The target was ferrous iron transport protein A from Alphaproteobacteria, and the sequence used may represent one domain of it. The site lay across a helical stretch and a neighbouring strand, and the binder was a nanobody of 113 residues. All structures and all shifts in binding described here came from computation, not from experiment.

Target sequence: MTMDVSLQDMKPGDSARVVGFAKGERDYRQRLLAMGLTPGAEFSVTRVAPMGDPVEITVRNFTLTLRKAEAAILRAKRT

Starting nanobody: DVQLQASGGGSVQAGGSLRLSCVASQNISDFDSMGWYRQVPGSQRERVALILDERTHYAGSVEGRFTISRDNAKNSIYLQMNNLKPEDSAVYYCRAYSWREYWGQGTQVTVSS

Here is the predicted structure of the unmutated complex.
């Protein structure tokens, strides 16, 4: 059984599917949703800056840049 | 009710430029994100550009050629489209997101070779 991981624990080249969001950060969850990162969305990590900010991911052919706090609350399942 | 009005489409030759505008009926700072989508008949609507929290994002096929921008004072977003290609021909739609989606009417962009 595969455990959920935080996006910030992933490396360039990793692929995953959004499964949910960490509790208590309503504003960051809303931003992720506004970017289309809903449960079931598939993405790959394309770049992680040295301090973990920003994290660059690709959803299909569309590139998104996430702040460290947003990446920290995104829960995913590796694919 | 929120209204979005897109304009600026037209016909140009390949290599040309166009600038799309989208005016909202309310303060655009109230949206979580705004962006541009496009659709060719028979295909699904695809995301072209997104602006959220001062950040801009693009489809790979338009990166380096298209620029989304925002002017809060005019309640508008823009899409500057440079080095246009025939494959950029589509109906372009403005989208805003908050607790729900809002869509504008499309504006046709036609790029001829």
């Amino acid at each position: 059984m595969t455990m959920d991981v935080s996006l910030q624990d992933m490396k360039p080249g990793d692929s995953a599917r959004v499964v949910g969001f960490a509790k208590g950060e309503r504003d960051y969850r809303q931003r992720l949703l506004a970017m289309g990162l809903t449960p079931g969305a598939e993405f790959s990590v394309t770049r992680v800056a040295p301090m973990g900010d920003p994290v660059e991911i690709t959803v299909r052919n569309f590139t998104l840049t996430l702040r460290k706090a947003e990446a920290a609350i995104l829960r995913a399942k590796r694919t | 009710d929120v209204q979005l009005q897109a304009s600026g489409g037209g016909s140009v030759q390949a290599g040309g430029s166009l600038r799309l505008s989208c005016v909202a009926s309310q303060n655009i700072s109230d949206f979580d994100s705004m962006g541009w989508y496009r659709q060719v008949p028979g295909s699904q609507r695809e995301r072209v550009a997104l602006i959220l929290d001062e950040r801009t994002h693009y489809a790979g096929s338009v990166e380096g050629r298209f620029t989304i921008s925002r002017d809060n004072a005019k309640n508008s977003i823009y899409l500057q489209m440079n080095n246009l290609k025939p494959e950029d021909s589509a109906v372009y739609y403005c989208r805003a997101y908050s607790w729900r989606e809002y869509w504008g009417q499309g504006t046709q962009v036609t790029v001829s070779s």

Residues are numbered sequentially along each chain, without an antibody numbering scheme. On the target, the helical stretch presented Asp27, Gln30, Arg31, Leu33, Ala34 and Met35. The strand ran from Phe62 to Leu66, flanked by Asn61 and Arg67, with Glu70 in a helix just beyond. The starting nanobody met the helical stretch with all three of its binding loops (CDR1, CDR2 and CDR3), while CDR2 also lay along the strand. Each step was made on, and compared with, the best design so far, called the template.

In step 1, Asp53→Glu in CDR2 and Ser98→Tyr in CDR3 were made together, and predicted binding was much weaker. Asp53 had formed a salt bridge with target Arg31 while lying near the like charge of target Glu70, and Ser98 had only grazed target Gln30. The variant could not be placed reliably on the target, so its contacts were unknown and neither change could be singled out. Both were discarded.

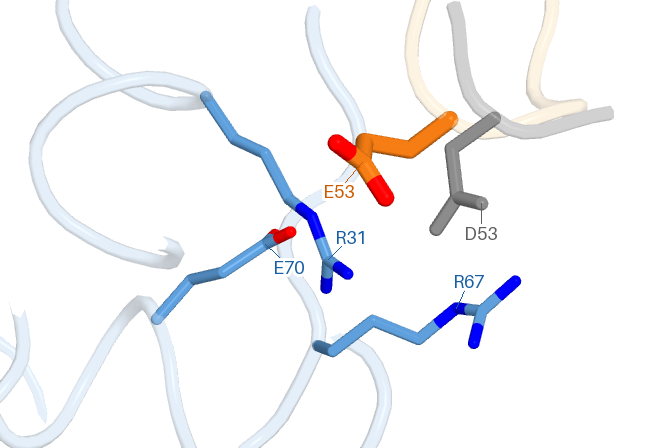
Asp53→Glu overlaid on the template's pose near target Arg31, Arg67 and Glu70, with the old side chain in gray, the new one in orange and target residues in blue. Only one of the repeated predictions is pictured each time, with dashes for its possible hydrogen bonds; the description keeps to bonds found in a majority of the models.

Step 2 combined Asp32→Tyr in CDR1 with Glu54→Asp in CDR2, and predicted binding was stronger. Asp32 had made a hydrogen bond to target Gln30. Tyr32 instead hydrogen-bonded to target Asp27 and rested against Gln30 and Arg31, as suits a flat ring with a polar tip. The binder's Tyr97 and Trp99 also gained contact with Gln30, although its Leu52 lost contact with target Ala34. Position 54 had no lasting contact in either form, which pointed to the tyrosine, but the two changes were not separated. Both entered the template.

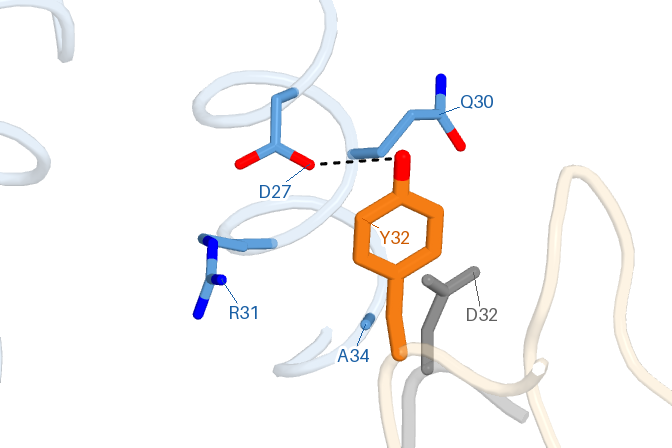
Asp32→Tyr with target Asp27, Gln30, Arg31 and Ala34.

Leu52→Pro in CDR2, step 3, was predicted to be severely damaging. The leucine had lain against target Arg31 and Met35, whereas proline retained only Met35. The binder's Ser33 also lost its hydrogen bond to the backbone of target Ala34, and a new salt bridge from binder Asp53 to target Arg67 did not compensate. Proline probably covered too little of the helix and may have distorted the loop. Leu52 was kept.

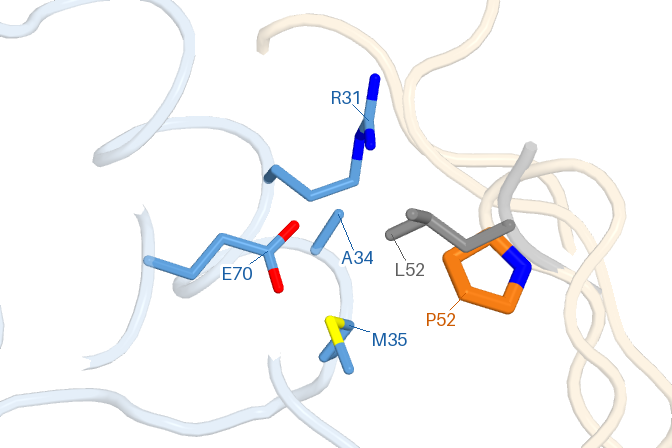
Leu52→Pro with target Arg31, Ala34, Met35 and Glu70.

Step 4 introduced Arg55→Gly in CDR2, and predicted binding fell sharply. Although close to the positive charges of target Arg31 and Arg67, Arg55 had formed a salt bridge with Glu70, hydrogen-bonded to the backbone of Thr65 and leaned on Arg67. No dependable binding arrangement emerged for the variant. Losing the side chain presumably cost far more than was gained by relieving the repulsion, and the template was unchanged.

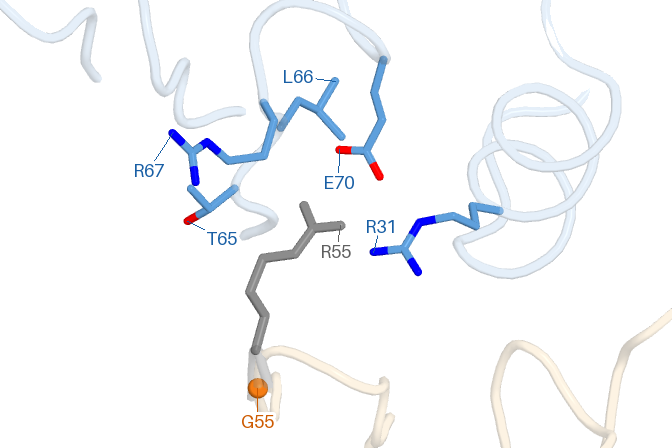
Arg55→Gly with target Arg31, Thr65, Leu66, Arg67 and Glu70.

With Leu52→Lys in step 5, predicted binding was far weaker. The variant's position on the target was uncertain, so only the old contacts could guide interpretation. A lysine in the leucine's place would bring a positive charge up against target Arg31 and the nonpolar Met35, a likely mismatch with both. The change was dropped.

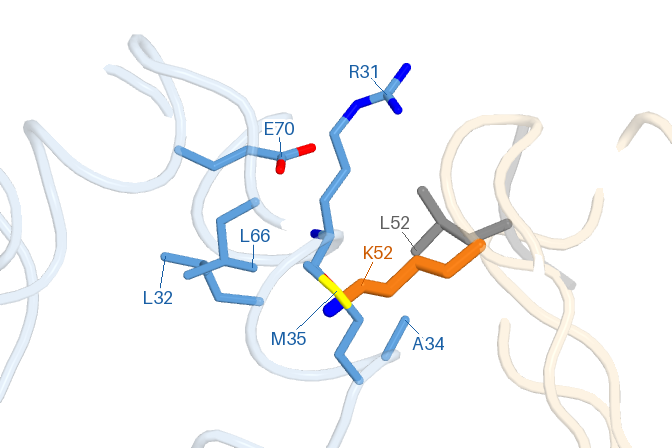
Leu52→Lys overlaid on the template's pose, with target Arg31, Leu32, Ala34, Met35, Leu66 and Glu70.

Step 6, Trp99→Gly in CDR3, was predicted to be advantageous. Tryptophan had lain against target Arg26 and Gln30, while glycine only brushed Gln30, and no new contact appeared elsewhere. The contacts therefore did not explain the gain, although the bulky ring may have been awkward to accommodate at the edge of the site. Gly99 was carried forward.

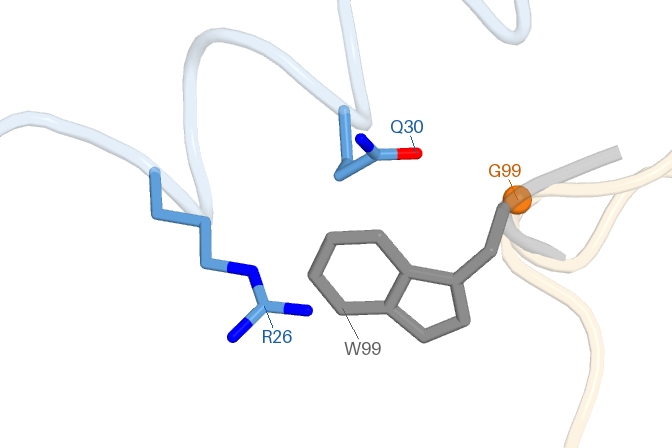
Trp99→Gly with target Arg26 and Gln30.

In step 7, Tyr32→Asn left predicted binding much weaker. In this template the tyrosine covered target Gln30, Arg31 and Ala34, but asparagine made only glancing contact with Gln30 and Ala34. The binder's Tyr97 lost its hydrogen bond to Gln30, though its Leu52 regained contact with Ala34. This single change suggested that a small polar side chain could not replace the ring's broad contact with the helix. Tyr32 stayed.

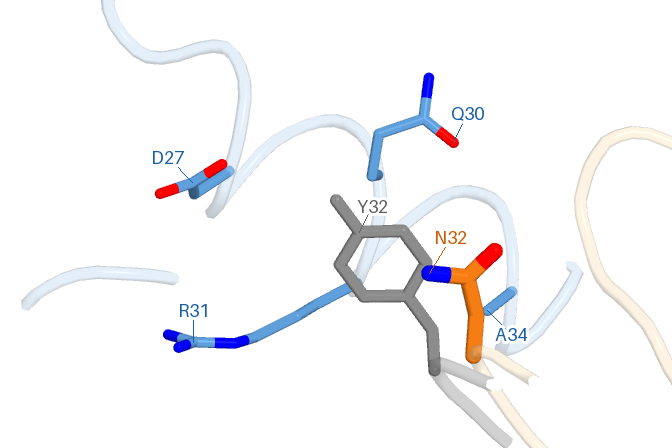
Tyr32→Asn with target Asp27, Gln30, Arg31 and Ala34.

Step 8 paired Tyr32→Leu with Leu52→Ile, and the pair was predicted to be damaging. Leu32 scarcely reached target Gln30 and Ala34, while Ile52 sat against Ala34 and Met35 in place of the leucine's contact with Arg31. Hydrogen bonds from binder Ser33 to the Ala34 backbone and from binder Tyr97 to Gln30 both disappeared. Keeping nonpolar side chains at these positions was thus not enough, though the loss could not be apportioned between them. Neither change was retained.

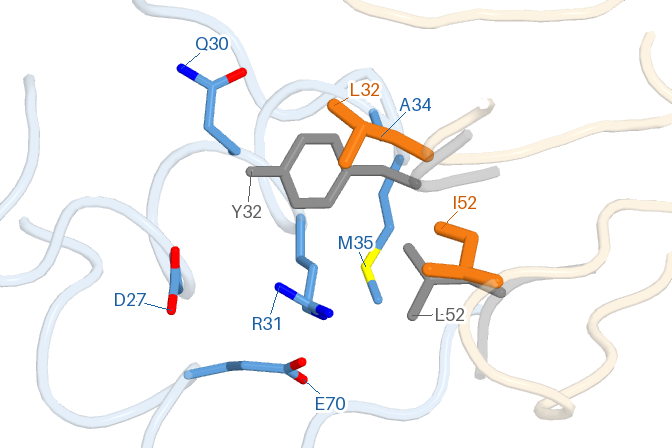
Tyr32→Leu and Leu52→Ile with target Asp27, Gln30, Arg31, Ala34, Met35 and Glu70.

Ala59→Asp at the end of CDR2, step 9, was predicted to be tolerated, with binding about the same. Both side chains made only marginal contact with target Asn61 and Phe62, and the one gain elsewhere was contact between binder Arg55 and target Arg67. The position seemed peripheral enough to accept a charge without benefiting from it. The template kept Ala59.

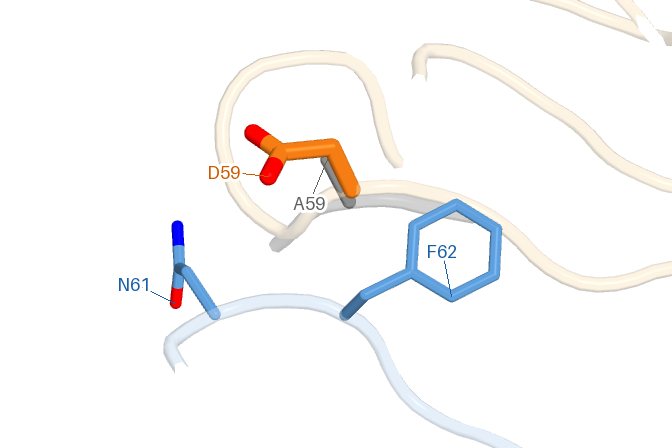
Ala59→Asp with target Asn61 and Phe62.

Step 10 made the change Arg55→Asn, which greatly weakened predicted binding. Asparagine held no persistent contact with the target, so both the salt bridge to Glu70 and the hydrogen bond to the Thr65 backbone were lost. A new contact between binder Ala59 and target Phe62 did not make up for them. Although polar, asparagine is uncharged and was probably too short to reach these partners. It was not adopted.

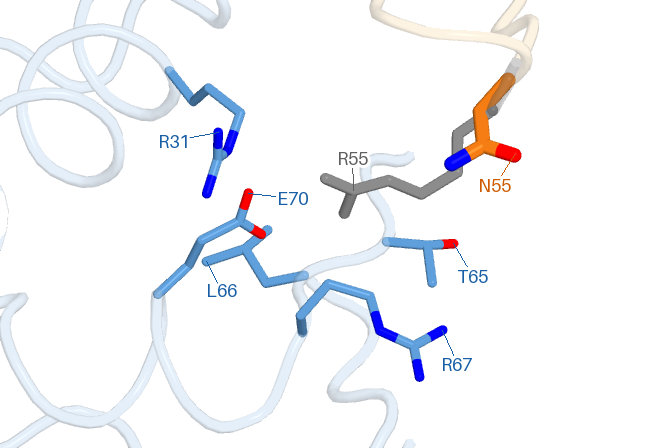
Arg55→Asn with target Arg31, Thr65, Leu66, Arg67 and Glu70.

Step 11, Arg55→Leu, was predicted to be highly damaging, and the variant settled into no trustworthy position on the target. Leucine could mimic part of the arginine's aliphatic stem, but its side chain could neither pair with target Glu70 nor donate a hydrogen bond to Thr65. Together with glycine and asparagine, it suggested that this position needed both length and a charged, hydrogen-bonding tip. Arg55 remained.

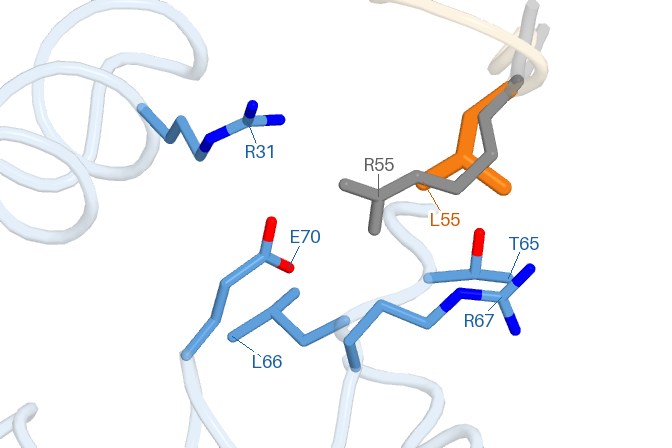
Arg55→Leu overlaid on the template's pose, with target Arg31, Thr65, Leu66, Arg67 and Glu70.

After Leu52→Gly in step 12, predicted binding dropped steeply. The leucine had rested on target Arg31 in this template, and the modelled complex of the variant was too uncertain to interpret. Glycine would leave that surface uncovered and could loosen CDR2. Read alongside proline and lysine, the result implied a need for a sizeable nonpolar side chain, and Leu52 was again kept.

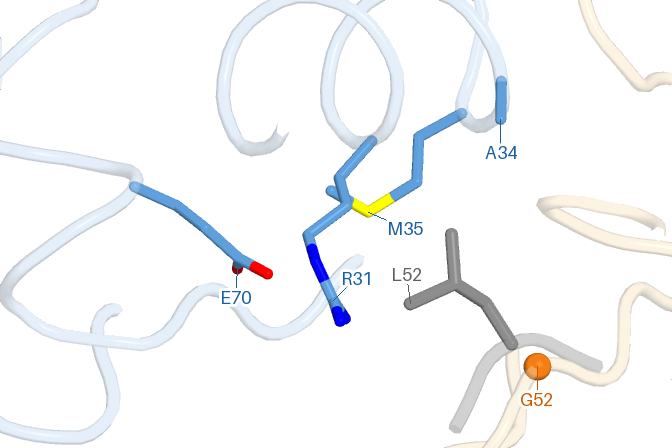
Leu52→Gly with target Arg31, Ala34, Met35 and Glu70.

Step 13 joined Tyr32→Gln with Tyr58→Ser in CDR2, and predicted binding was much weaker. Gln32 only skimmed target Gln30 and Ala34, and binder Tyr97 again lost its hydrogen bond to Gln30. Tyr58 had made a backbone-to-backbone hydrogen bond with target Thr63, whereas Ser58 made only faint contact with Phe62 and Thr63. Serine has the same backbone groups, so the tyrosine side chain may have helped to position them. Binder Arg55 gained contact with target Arg67, but the hold on both helix and strand had loosened. Either change could have been responsible, and both were set aside.

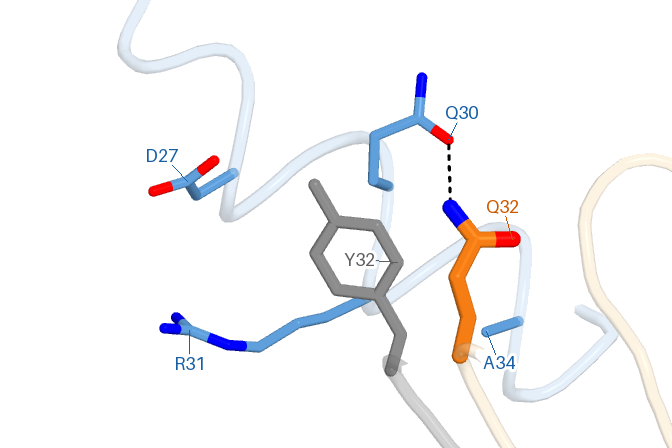
Tyr32→Gln with target Asp27, Gln30, Arg31 and Ala34.

In step 14, His57→Met in CDR2 gave stronger predicted binding. Histidine had lain along target Phe62, Thr63, Leu64 and Thr65, hydrogen-bonding to both the backbone and side chain of Thr65. Methionine gave up those bonds, kept Phe62 and Leu64, and reached target Met35, while binder Arg55 gained contact with Thr65. A flexible nonpolar chain apparently suited this hydrophobic patch between helix and strand better than a polar ring did. Met57 became part of the template.

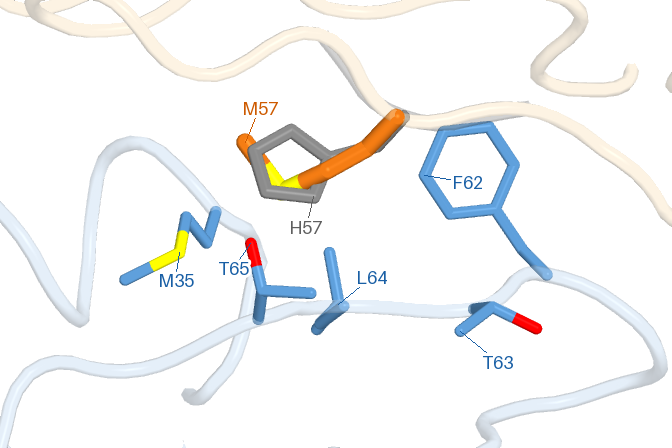
His57→Met with target Met35, Phe62, Thr63, Leu64 and Thr65.

Step 15 comprised Arg95→Thr and Tyr97→Leu, both in CDR3, and was predicted to be damaging. Arg95 had only grazed target Ala34, and threonine had no stable contact. Tyr97 had hydrogen-bonded to target Gln30 and lain against Leu33 and Ala34, of which leucine preserved only Ala34. The hydrogen bond to the Ala34 backbone also passed from binder Ser33 to framework Arg47. The tyrosine's lost contacts were the more obvious explanation, but that change was not tested alone. The template kept both original residues.

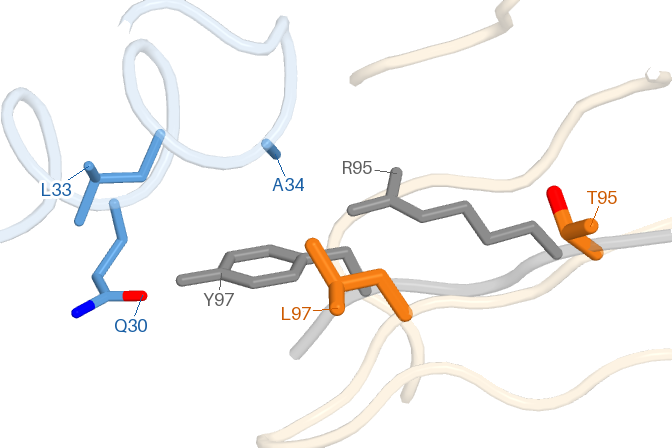
Tyr97→Leu and Arg95→Thr with target Gln30, Leu33 and Ala34.

Predicted binding was weaker with Ser33→Ile in CDR1, step 16. Isoleucine traded the serine's hydrogen bond to the backbone of target Ala34 for nonpolar contact with Ala34 and Met35. Binder Arg95 took over the backbone bond and Ala59 met target Phe62, but binder Tyr32 lost target Arg31 and Leu50 lost Met35. The larger, branched side chain seemed to displace its neighbours from the helix, so Ser33 was retained.

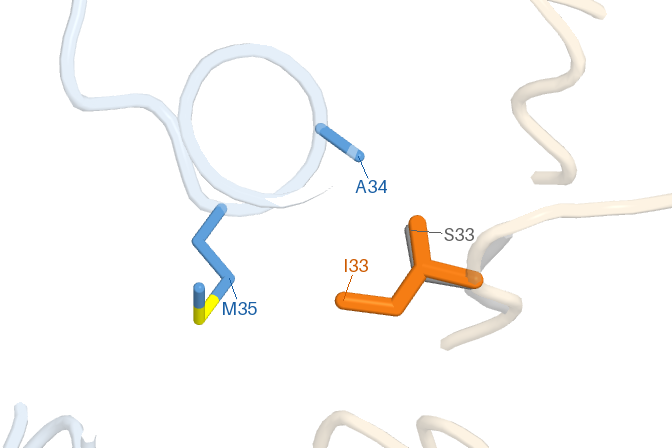
Ser33→Ile with target Ala34 and Met35.

Step 17, Met57→Leu, weakened predicted binding. Leucine kept target Phe62 and Leu64 and added Thr65, but no longer reached Met35. Binder Tyr32 and Leu52 both lost contact with target Arg31, although binder Asp54 formed a salt bridge with it and Ala59 met Phe62. Hydrophobicity alone appeared insufficient, and the longer, unbranched methionine was probably better able to span strand and helix. Met57 stayed.

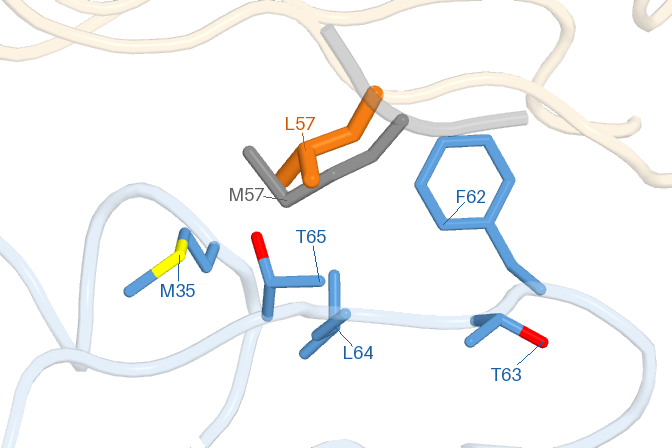
Met57→Leu with target Met35, Phe62, Thr63, Leu64 and Thr65.

Met57→Thr, step 18, was predicted to be severely damaging. Of the methionine's partners on the target, threonine kept Phe62 and lost Met35 and Leu64. The adjacent binder Tyr58 also lost its backbone hydrogen bond to target Thr63. The short side chain probably left the patch underfilled and let CDR2 slip from the strand. The change was discarded.

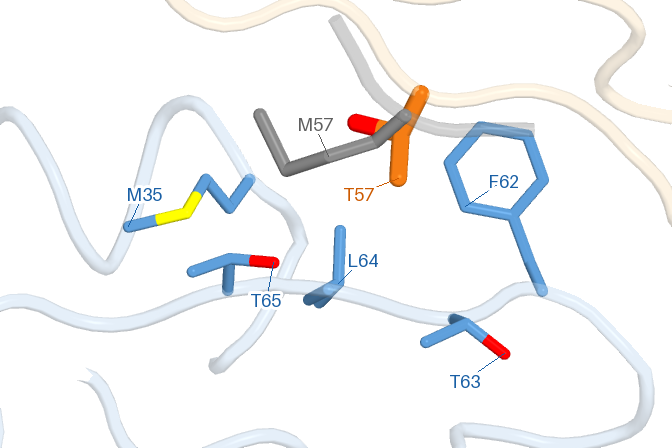
Met57→Thr with target Met35, Phe62, Thr63, Leu64 and Thr65.

The best design overall was the template established in step 14, carrying Asp32→Tyr, Glu54→Asp, His57→Met and Trp99→Gly. Its predicted binding was much stronger than that of the starting nanobody, and its interface was modelled with confidence.

Final nanobody: DVQLQASGGGSVQAGGSLRLSCVASQNISDFYSMGWYRQVPGSQRERVALILDDRTMYAGSVEGRFTISRDNAKNSIYLQMNNLKPEDSAVYYCRAYSGREYWGQGTQVTVSS

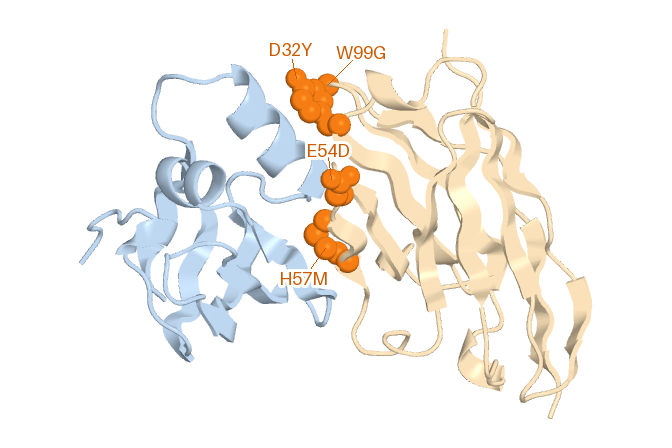
The whole final complex, with the target in pale blue, the binder in pale orange and the side chains that differ from the start as orange spheres.

Taken together, the predictions favored a binder that held the target's helix and strand at once. Against the helix, they favored a broad aromatic ring at binder position 32, a small hydrogen-bonding serine at 33 and a nonpolar leucine at 52. Tyr97 also appeared useful beside target Gln30, Leu33 and Ala34, although it was changed only in a pair. Toward the strand, they favored a long, flexible methionine at 57 to bridge target Met35, Phe62 and Leu64, and arginine at 55 to reach Glu70 and the Thr65 backbone. Binder Arg47 and Leu50, which met target Met35 and Phe62, and the backbone hydrogen bonds from Tyr58 and Gly60 to target Thr63 and Asn61 completed the interface, but were not tested individually. Position 59 accepted a negative charge, and glycine was preferred to tryptophan at 99. The predictions argued against smaller side chains at 32, branched bulk at 33, glycine, proline or a positive charge at 52, shorter uncharged residues at 55, and side chains at 57 that fell short of target Met35.